Student: The target is a YCII-related domain-containing protein from Actinomyces: MEIQGAPVFVINLILTENTDEKTAAEHLAAHRAWFSSHVEKGDFVLVGPRRDRERAGIIISRVTSREALDEILSEDVYFPSGAAYEVMEFTAVQGIPAVAGLLER

The starting design is a 69-residue minibinder: SILEELERALDAALDAEDPDRAGFEANDRALAAIRKSGDSLAEKKRRRIRAFALFAEHIEKAREKARNQ

The two are predicted to dock like this:
Amino acid sequence: MEIQGAPVFVINLILTENTDEKTAAEHLAAHRAWFSSHVEKGDFVLVGPRRDRERAGIIISRVTSREALDEILSEDVYFPSGAAYEVMEFTAVQGIPAVAGLLER
Amino acid sequence: SILEELERALDAALDAEDPDRAGFEANDRALAAIRKSGDSLAEKKRRRIRAFALFAEHIEKAREKARNQ
């Protein structure tokens, strides 16, 4: 009751894995399936590659806690050492209608 | 095994009313089973990698089937 809304997490994911081409392709496919499954579940609100850095992406996530997020991140094929995961957390105070759902919790 | 059951469920999911949803649910069940297993962390990670690779193949197959309809 004292906490306004569920947290919104921003994950800056930077790939650090260096491996052969076949393994890299398999891992990328698994990674994409992973974040797609969480979009379907409603855990990830937006996912996409960074335009300003190669081998980097942004995930916007709405889950109940940092612990829930960490469990989800642990499922990624790159976790823990094939990518760096920088996690920021904020409260969505205002937004345009397209993202109003982030405000309701 | 968990992965063999996932493969069977994903094959069946291609014929489901909503193949994407059915495949997602099969994968989610497999991940839960891996999490609950008594296996080492390293073995759980290897199985998760394989599970998501199988799910990625399902996504491709489901998309191809939809194009041919």

Where do they meet?

Tutor: Binder helices 2 and 3 cover a helical stretch of the target from Glu26 to Lys41. The target offers a nonpolar patch of Ala29, Ala30, Ala33 and Trp34, bordered by Arg32, Glu40 and Lys41. Its Glu71, Ser74 and Glu75 and loop residues Val77 and Phe79 extend the site. All structures and effects here are computed, not measured experimentally.

Student: With the start as parent, what does p.Asp28Gln + p.Ile49Glu do? Asp28 in helix 2 salt-bridges target Lys41, and Ile49 in helix 3 rests on target Val77.

Tutor: It is expected to reduce affinity. No reliable binding mode emerges, but neutralizing a bridge partner and placing charge against a valine could both hurt.

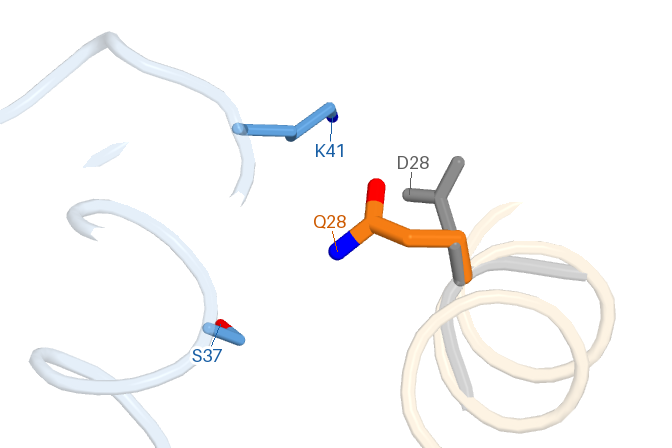
p.Asp28Gln overlaid on the parent's pose near target Ser37 and Lys41, with the old side chain gray, the new orange and target residues blue. In every panel, a dashed line is a polar contact in that particular model; the text goes by what most predictions agree on, which may be fewer bonds.

Student: And p.Ala53Leu + p.Ile59Ser, in helix 3? Ala53 grazes target Ala30, while Ile59 lies against target Ala33.

Tutor: Reduced affinity is predicted, with the placement uncertain. Leucine may be too long here, or serine may give up useful nonpolar contact.

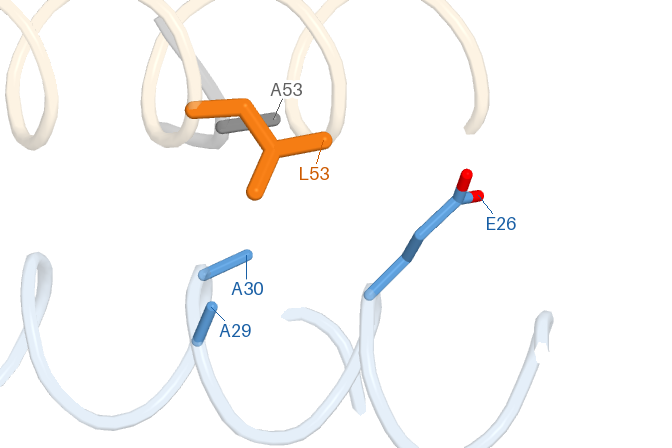
p.Ala53Leu with target Glu26, Ala29 and Ala30.

Student: What about p.Arg35Val + p.Phe52Tyr? Arg35 in helix 2 brushes target Glu71 and Glu75; Phe52 in helix 3 covers target Ala33 and Trp34.

Tutor: This mutant is expected to reduce affinity. Its contacts are unresolved, though tyrosine's hydroxyl may suit the nonpolar patch poorly, and valine removes a positive charge near two acids.

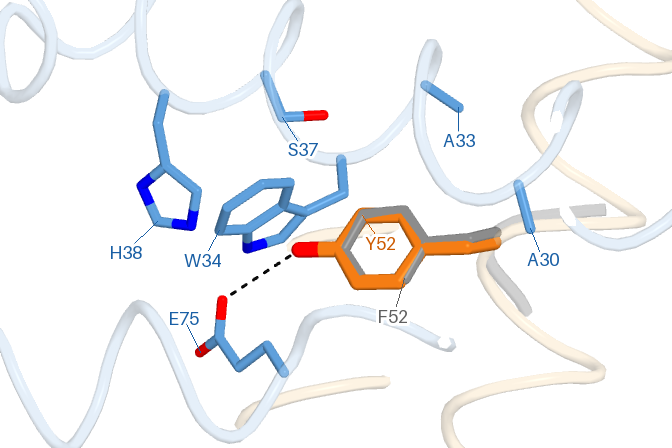
p.Phe52Tyr with target Ala30, Ala33, Trp34 and Glu75.

Student: In p.Ala53Val + p.Ala56Asp, Ala53 just reaches target Ala30, and Ala56, a turn along, sits on target Ala29. What happens?

Tutor: These changes are expected to enhance affinity greatly, and the mutant becomes the parent. Val53 settles against target Ala30, while Asp56 keeps target Ala29 and adds packing and a salt bridge with target Arg32. Binder Phe55 gains target Ala33, although binder Arg48 loses its hydrogen bond to the target's Ser74 backbone. Closer packing and charge pairing may both contribute.

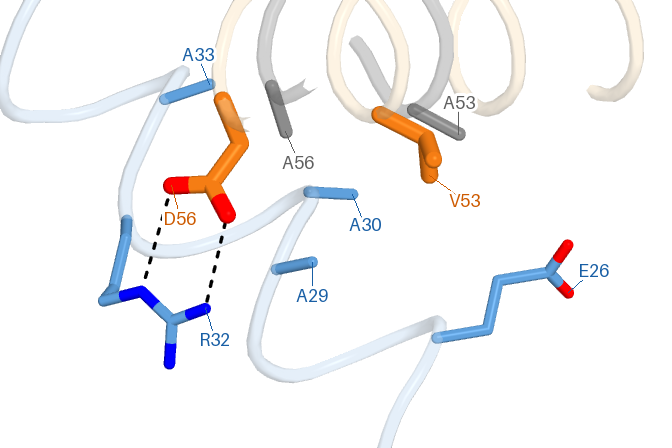
p.Ala53Val + p.Ala56Asp with target Ala29, Ala30 and Arg32.

Student: How does p.Arg21Ile + p.Phe52Val fare? Arg21 in helix 2 holds target Glu40 through packing, a salt bridge and a backbone hydrogen bond. Phe52 now spans target Ala30, Ala33 and Trp34.

Tutor: A large reduction in affinity is expected. There is no dependable pose, but isoleucine cannot pair with an acid, and valine probably underfills the ring's space.

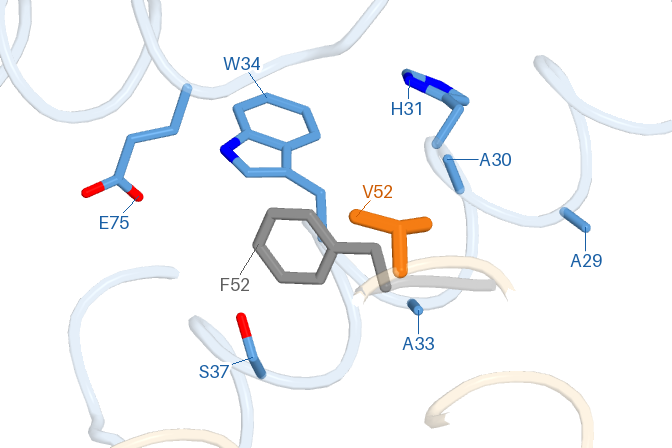
p.Phe52Val overlaid on the parent's pose, with target Ala30, Ala33 and Trp34.

Student: And p.Arg21Pro + p.Ile49Arg, replacing the partners of target Glu40 and Val77?

Tutor: That is expected to reduce affinity sharply, leaving no clear arrangement. Proline removes a salt bridge, and arginine likely makes a poor neighbor for valine.

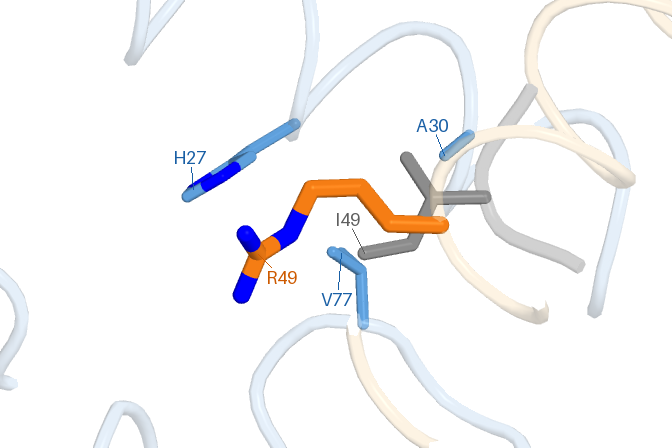
p.Ile49Arg with target His27, Ala30 and Val77.

Student: What of p.Lys45Arg + p.Phe52Val? Lys45 in helix 3 hydrogen-bonds to the target's Phe79 backbone, and Phe52 covers the nonpolar patch.

Tutor: Predicted affinity is greatly reduced, and the pose is uncertain. Val52 recurs, which casts suspicion on it, but neither mutant isolates it.

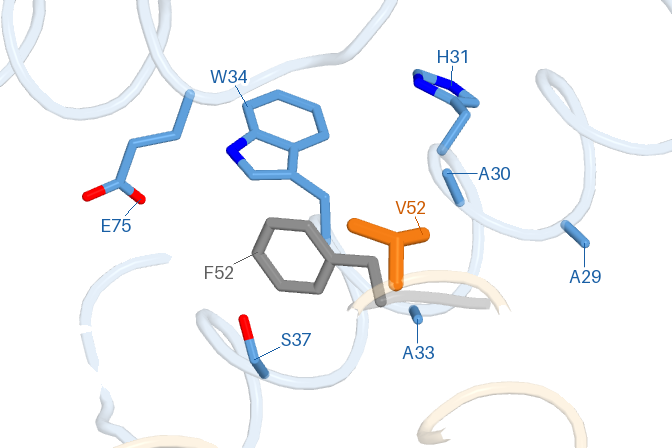
p.Phe52Val on the parent's pose, beside target Ala30, Ala33 and Trp34.

Student: Then p.Arg21Val + p.Lys45Glu, where the old residues engage target Glu40 and Phe79?

Tutor: It is expected to reduce affinity strongly. Without a trustworthy pose, one can only infer that losing two positive charges disfavors this acid-rich site. Glutamate also cannot donate lysine's hydrogen bond.

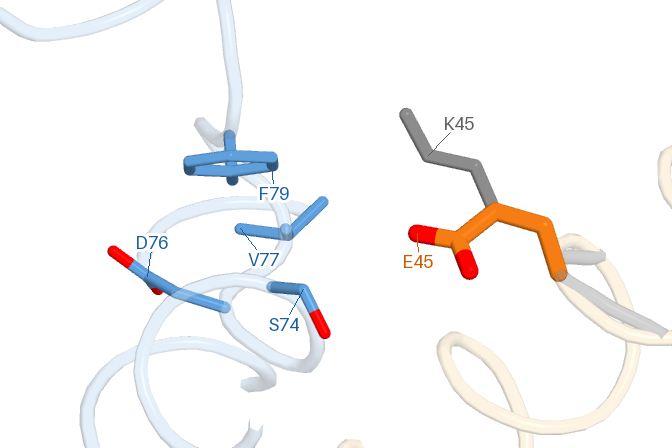
p.Lys45Glu overlaid on the parent's pose, with target Asp76, Val77 and Phe79.

Student: What does p.Asp20Arg + p.Arg35Lys do in helix 2? Asp20 has no steady partner, and Arg35 only skims target Glu75.

Tutor: Enhanced affinity is expected, so both changes join the parent. Arg20 forms a salt bridge with target Glu40, and Lys35 forms one with target Glu71. Either or both could explain the gain.

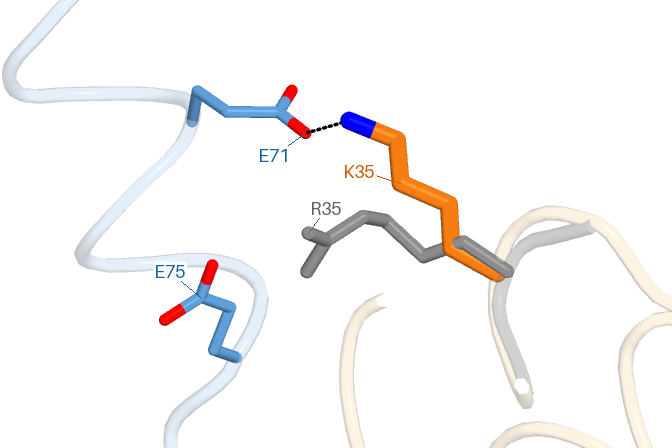
p.Arg35Lys with target Glu71 and Glu75.

Student: And p.Arg21Glu + p.Arg50Asp? Arg21 still holds target Glu40, whereas Arg50 in helix 3 makes no lasting contact.

Tutor: Together they are expected to reduce affinity greatly. Glu21 lets go of target Glu40, and Asp50 lies near the likewise negative target Glu26. Those costs apparently outweigh a new bridge from binder Arg46 to that same Glu26.

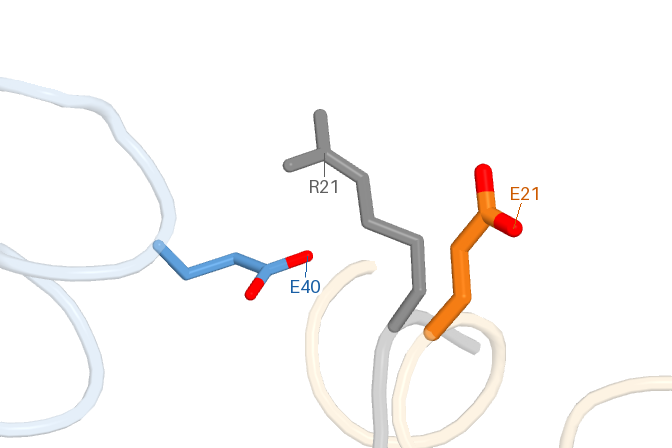
p.Arg21Glu with target Glu40.

Student: How about p.Ile49Met + p.Asp56Asn? Ile49 touches target Val77, and Asp56 engages target Ala29 and Arg32.

Tutor: The prediction is much reduced affinity. The binder shifts: Met49 meets target Ala30 and Val77, while Asn56 hydrogen-bonds to the target's Ser37 and Ala33 backbone. Binder Arg20 and Phe52 gain contacts, but binder Arg21 loses target Glu40. The missing bridge to target Arg32 may have held the helix in register.

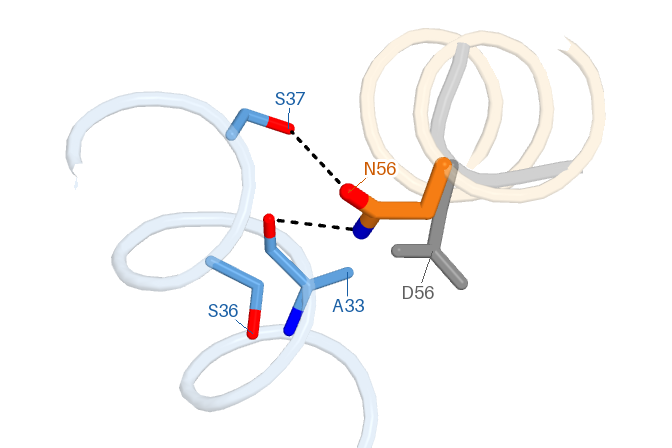
p.Asp56Asn with target Ala33, Ser36 and Ser37, the parent overlaid on the new pose.

Student: What if p.Lys45Phe + p.Asp56Leu replaces the polar partners of target Phe79 and Arg32?

Tutor: That is expected to reduce affinity steeply. The geometry is unsettled, but neither hydrophobic side chain can supply the earlier hydrogen bond or salt bridge.

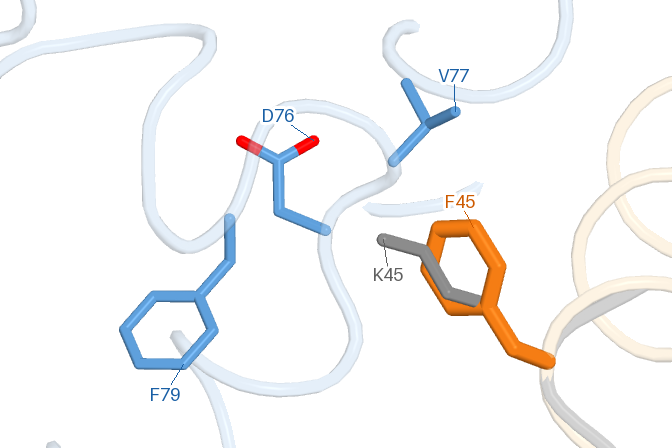
p.Lys45Phe overlaid on the parent's pose, with target Asp76, Val77 and Phe79.

Student: And p.Lys45Val + p.Asp56Met, at those same contacts?

Tutor: Again a large reduction in affinity is predicted, with no convincing pose. Different shapes fare alike, suggesting that the lost polar chemistry matters.

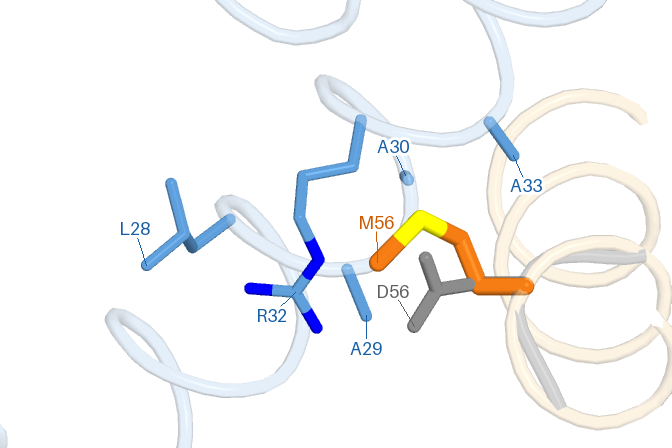
p.Asp56Met overlaid on the parent's pose, with target Ala29, Arg32 and Ala33.

Student: What about p.Phe24Val + p.Phe55Leu? Phe24 in helix 2 lies across target Ser37, Glu40 and Lys41; Phe55 in helix 3 meets target Ala33 and Ser37.

Tutor: This mutant is expected to enhance affinity and becomes the parent. Val24 keeps all three neighbors, and Leu55 keeps target Ala33. Binder Arg20 and Phe52 gain packing against target Glu40 and Glu75, respectively. However, binder Asp18 approaches the like-charged target Glu40, binder Arg48 loses a hydrogen bond to the target's Glu75 backbone, and binder Asp56 keeps its bridge to target Arg32 but not the packing. Smaller side chains may seat the helices better, though these mixed contacts do not clearly explain the gain.

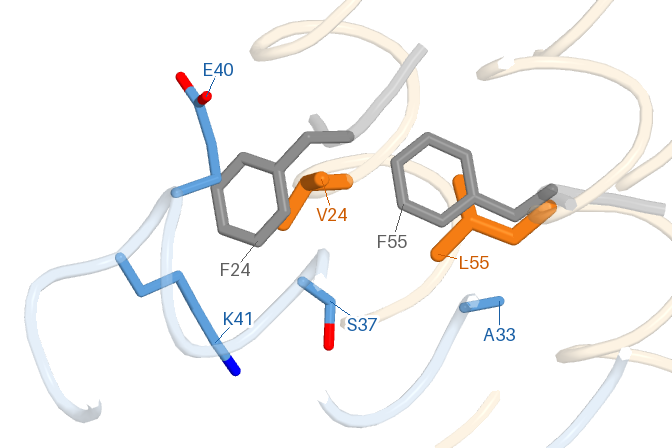
p.Phe24Val + p.Phe55Leu with target Ala33, Ser37, Glu40 and Lys41.

Student: And p.Arg21Pro + p.Ile59Tyr? Arg21 grips target Glu40, and Ile59 now merely grazes target Ser36.

Tutor: Affinity is expected to stay about the same, so the parent remains. Pro21 only leans on target Glu40, while Tyr59 contacts target Ala33 and Ser36 and hydrogen-bonds to the target's Ser37 backbone. Tyrosine may offset the loss, or binder Arg20, absent from the earlier proline mutant, may cover for it.

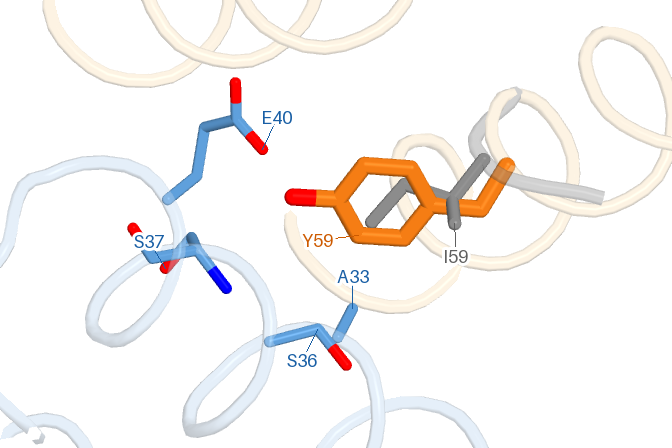
p.Ile59Tyr with target Ala33, Ser36 and Ser37.

Student: How does p.Val24Gln + p.Arg48Leu fare? Val24 touches target Ser37, Glu40 and Lys41, and Arg48 in helix 3 lies along target Glu75.

Tutor: It is expected to reduce affinity greatly, and its contacts cannot be assigned. Glutamine may fit valine's space poorly, while leucine removes positive charge beside an acid.

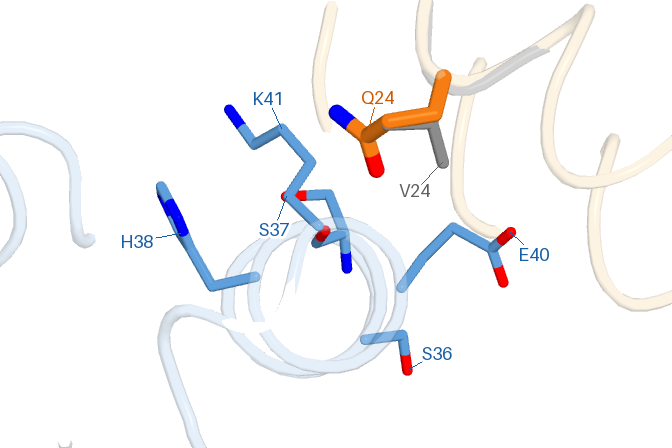
p.Val24Gln overlaid on the parent's pose, with target Ser37, Glu40 and Lys41.

Student: What of p.Asp28Asn + p.Asp56Ile? These aspartates pair with target Lys41 and Arg32.

Tutor: Sharply reduced affinity is expected. No reliable pose appears, plausibly because both basic target residues lose their countercharges.

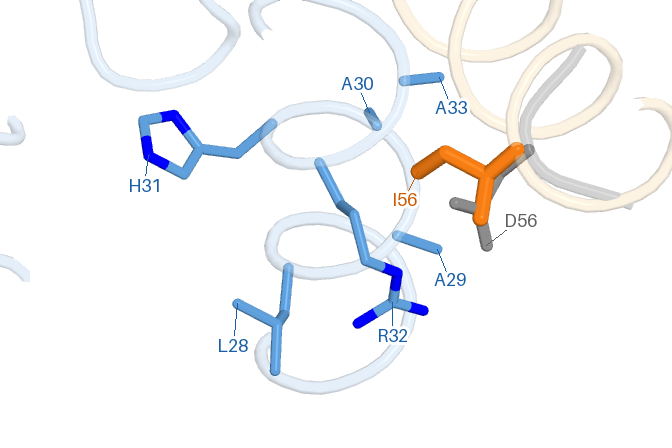
p.Asp56Ile overlaid on the parent's pose, with target Ala29, Arg32 and Ala33.

Student: And p.Lys45Gln + p.Phe52Ala? Lys45 bonds to the target's Phe79 backbone, and Phe52 covers target Ala30, Ala33, Trp34 and Glu75.

Tutor: The pair is expected to reduce affinity. Gln45 only brushes target Val77, and Ala52 retains just target Ala30. Binder Asp56 regains packing with target Arg32, but the target loses a backbone hydrogen bond at Glu40, a packing contact at Lys41 and the bridge at Glu71. A thinner center may loosen the edges.

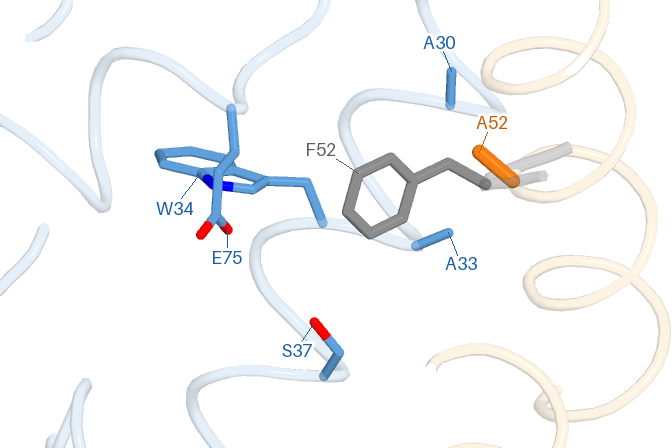
p.Phe52Ala with target Ala30, Ala33, Trp34 and Glu75.

Student: Which design is best overall?

Tutor: The one carrying p.Asp20Arg + p.Phe24Val + p.Arg35Lys + p.Ala53Val + p.Phe55Leu + p.Ala56Asp. Its interface is confidently modelled, and these changes are expected to enhance affinity greatly over the start. Its sequence is: SILEELERALDAALDAEDPRRAGVEANDRALAAIKKSGDSLAEKKRRRIRAFVLLDEHIEKAREKARNQ

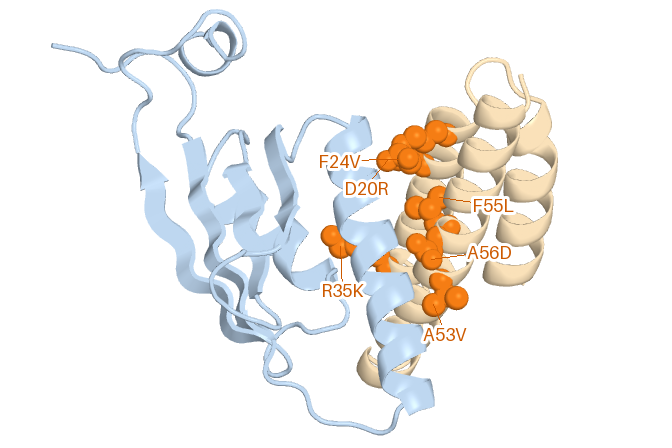
The final complex, with the target pale blue, the binder pale orange and side chains that differ from the start as orange spheres.

Student: So what does this target want from a binder?

Tutor: The predictions favor a nonpolar center on helix 3: Phe52 over the target's alanines and Trp34, Ile49 against target Val77, and modestly sized Val53 and Leu55 alongside, with compact Val24 on helix 2. Around it they favor complementary charges: Asp56 for target Arg32, Asp28 for target Lys41, Arg20 and Arg21 for target Glu40, Lys35 for target Glu71 and Arg48 beside target Glu75, plus Lys45 donating to the target's Phe79 backbone.

Because the changes come in pairs, individual roles remain inferences. Still, the predictions disfavor shrinking binder position 52, charging 49, neutralizing 28 or 56, replacing Lys45, and placing acids beside the target's glutamates.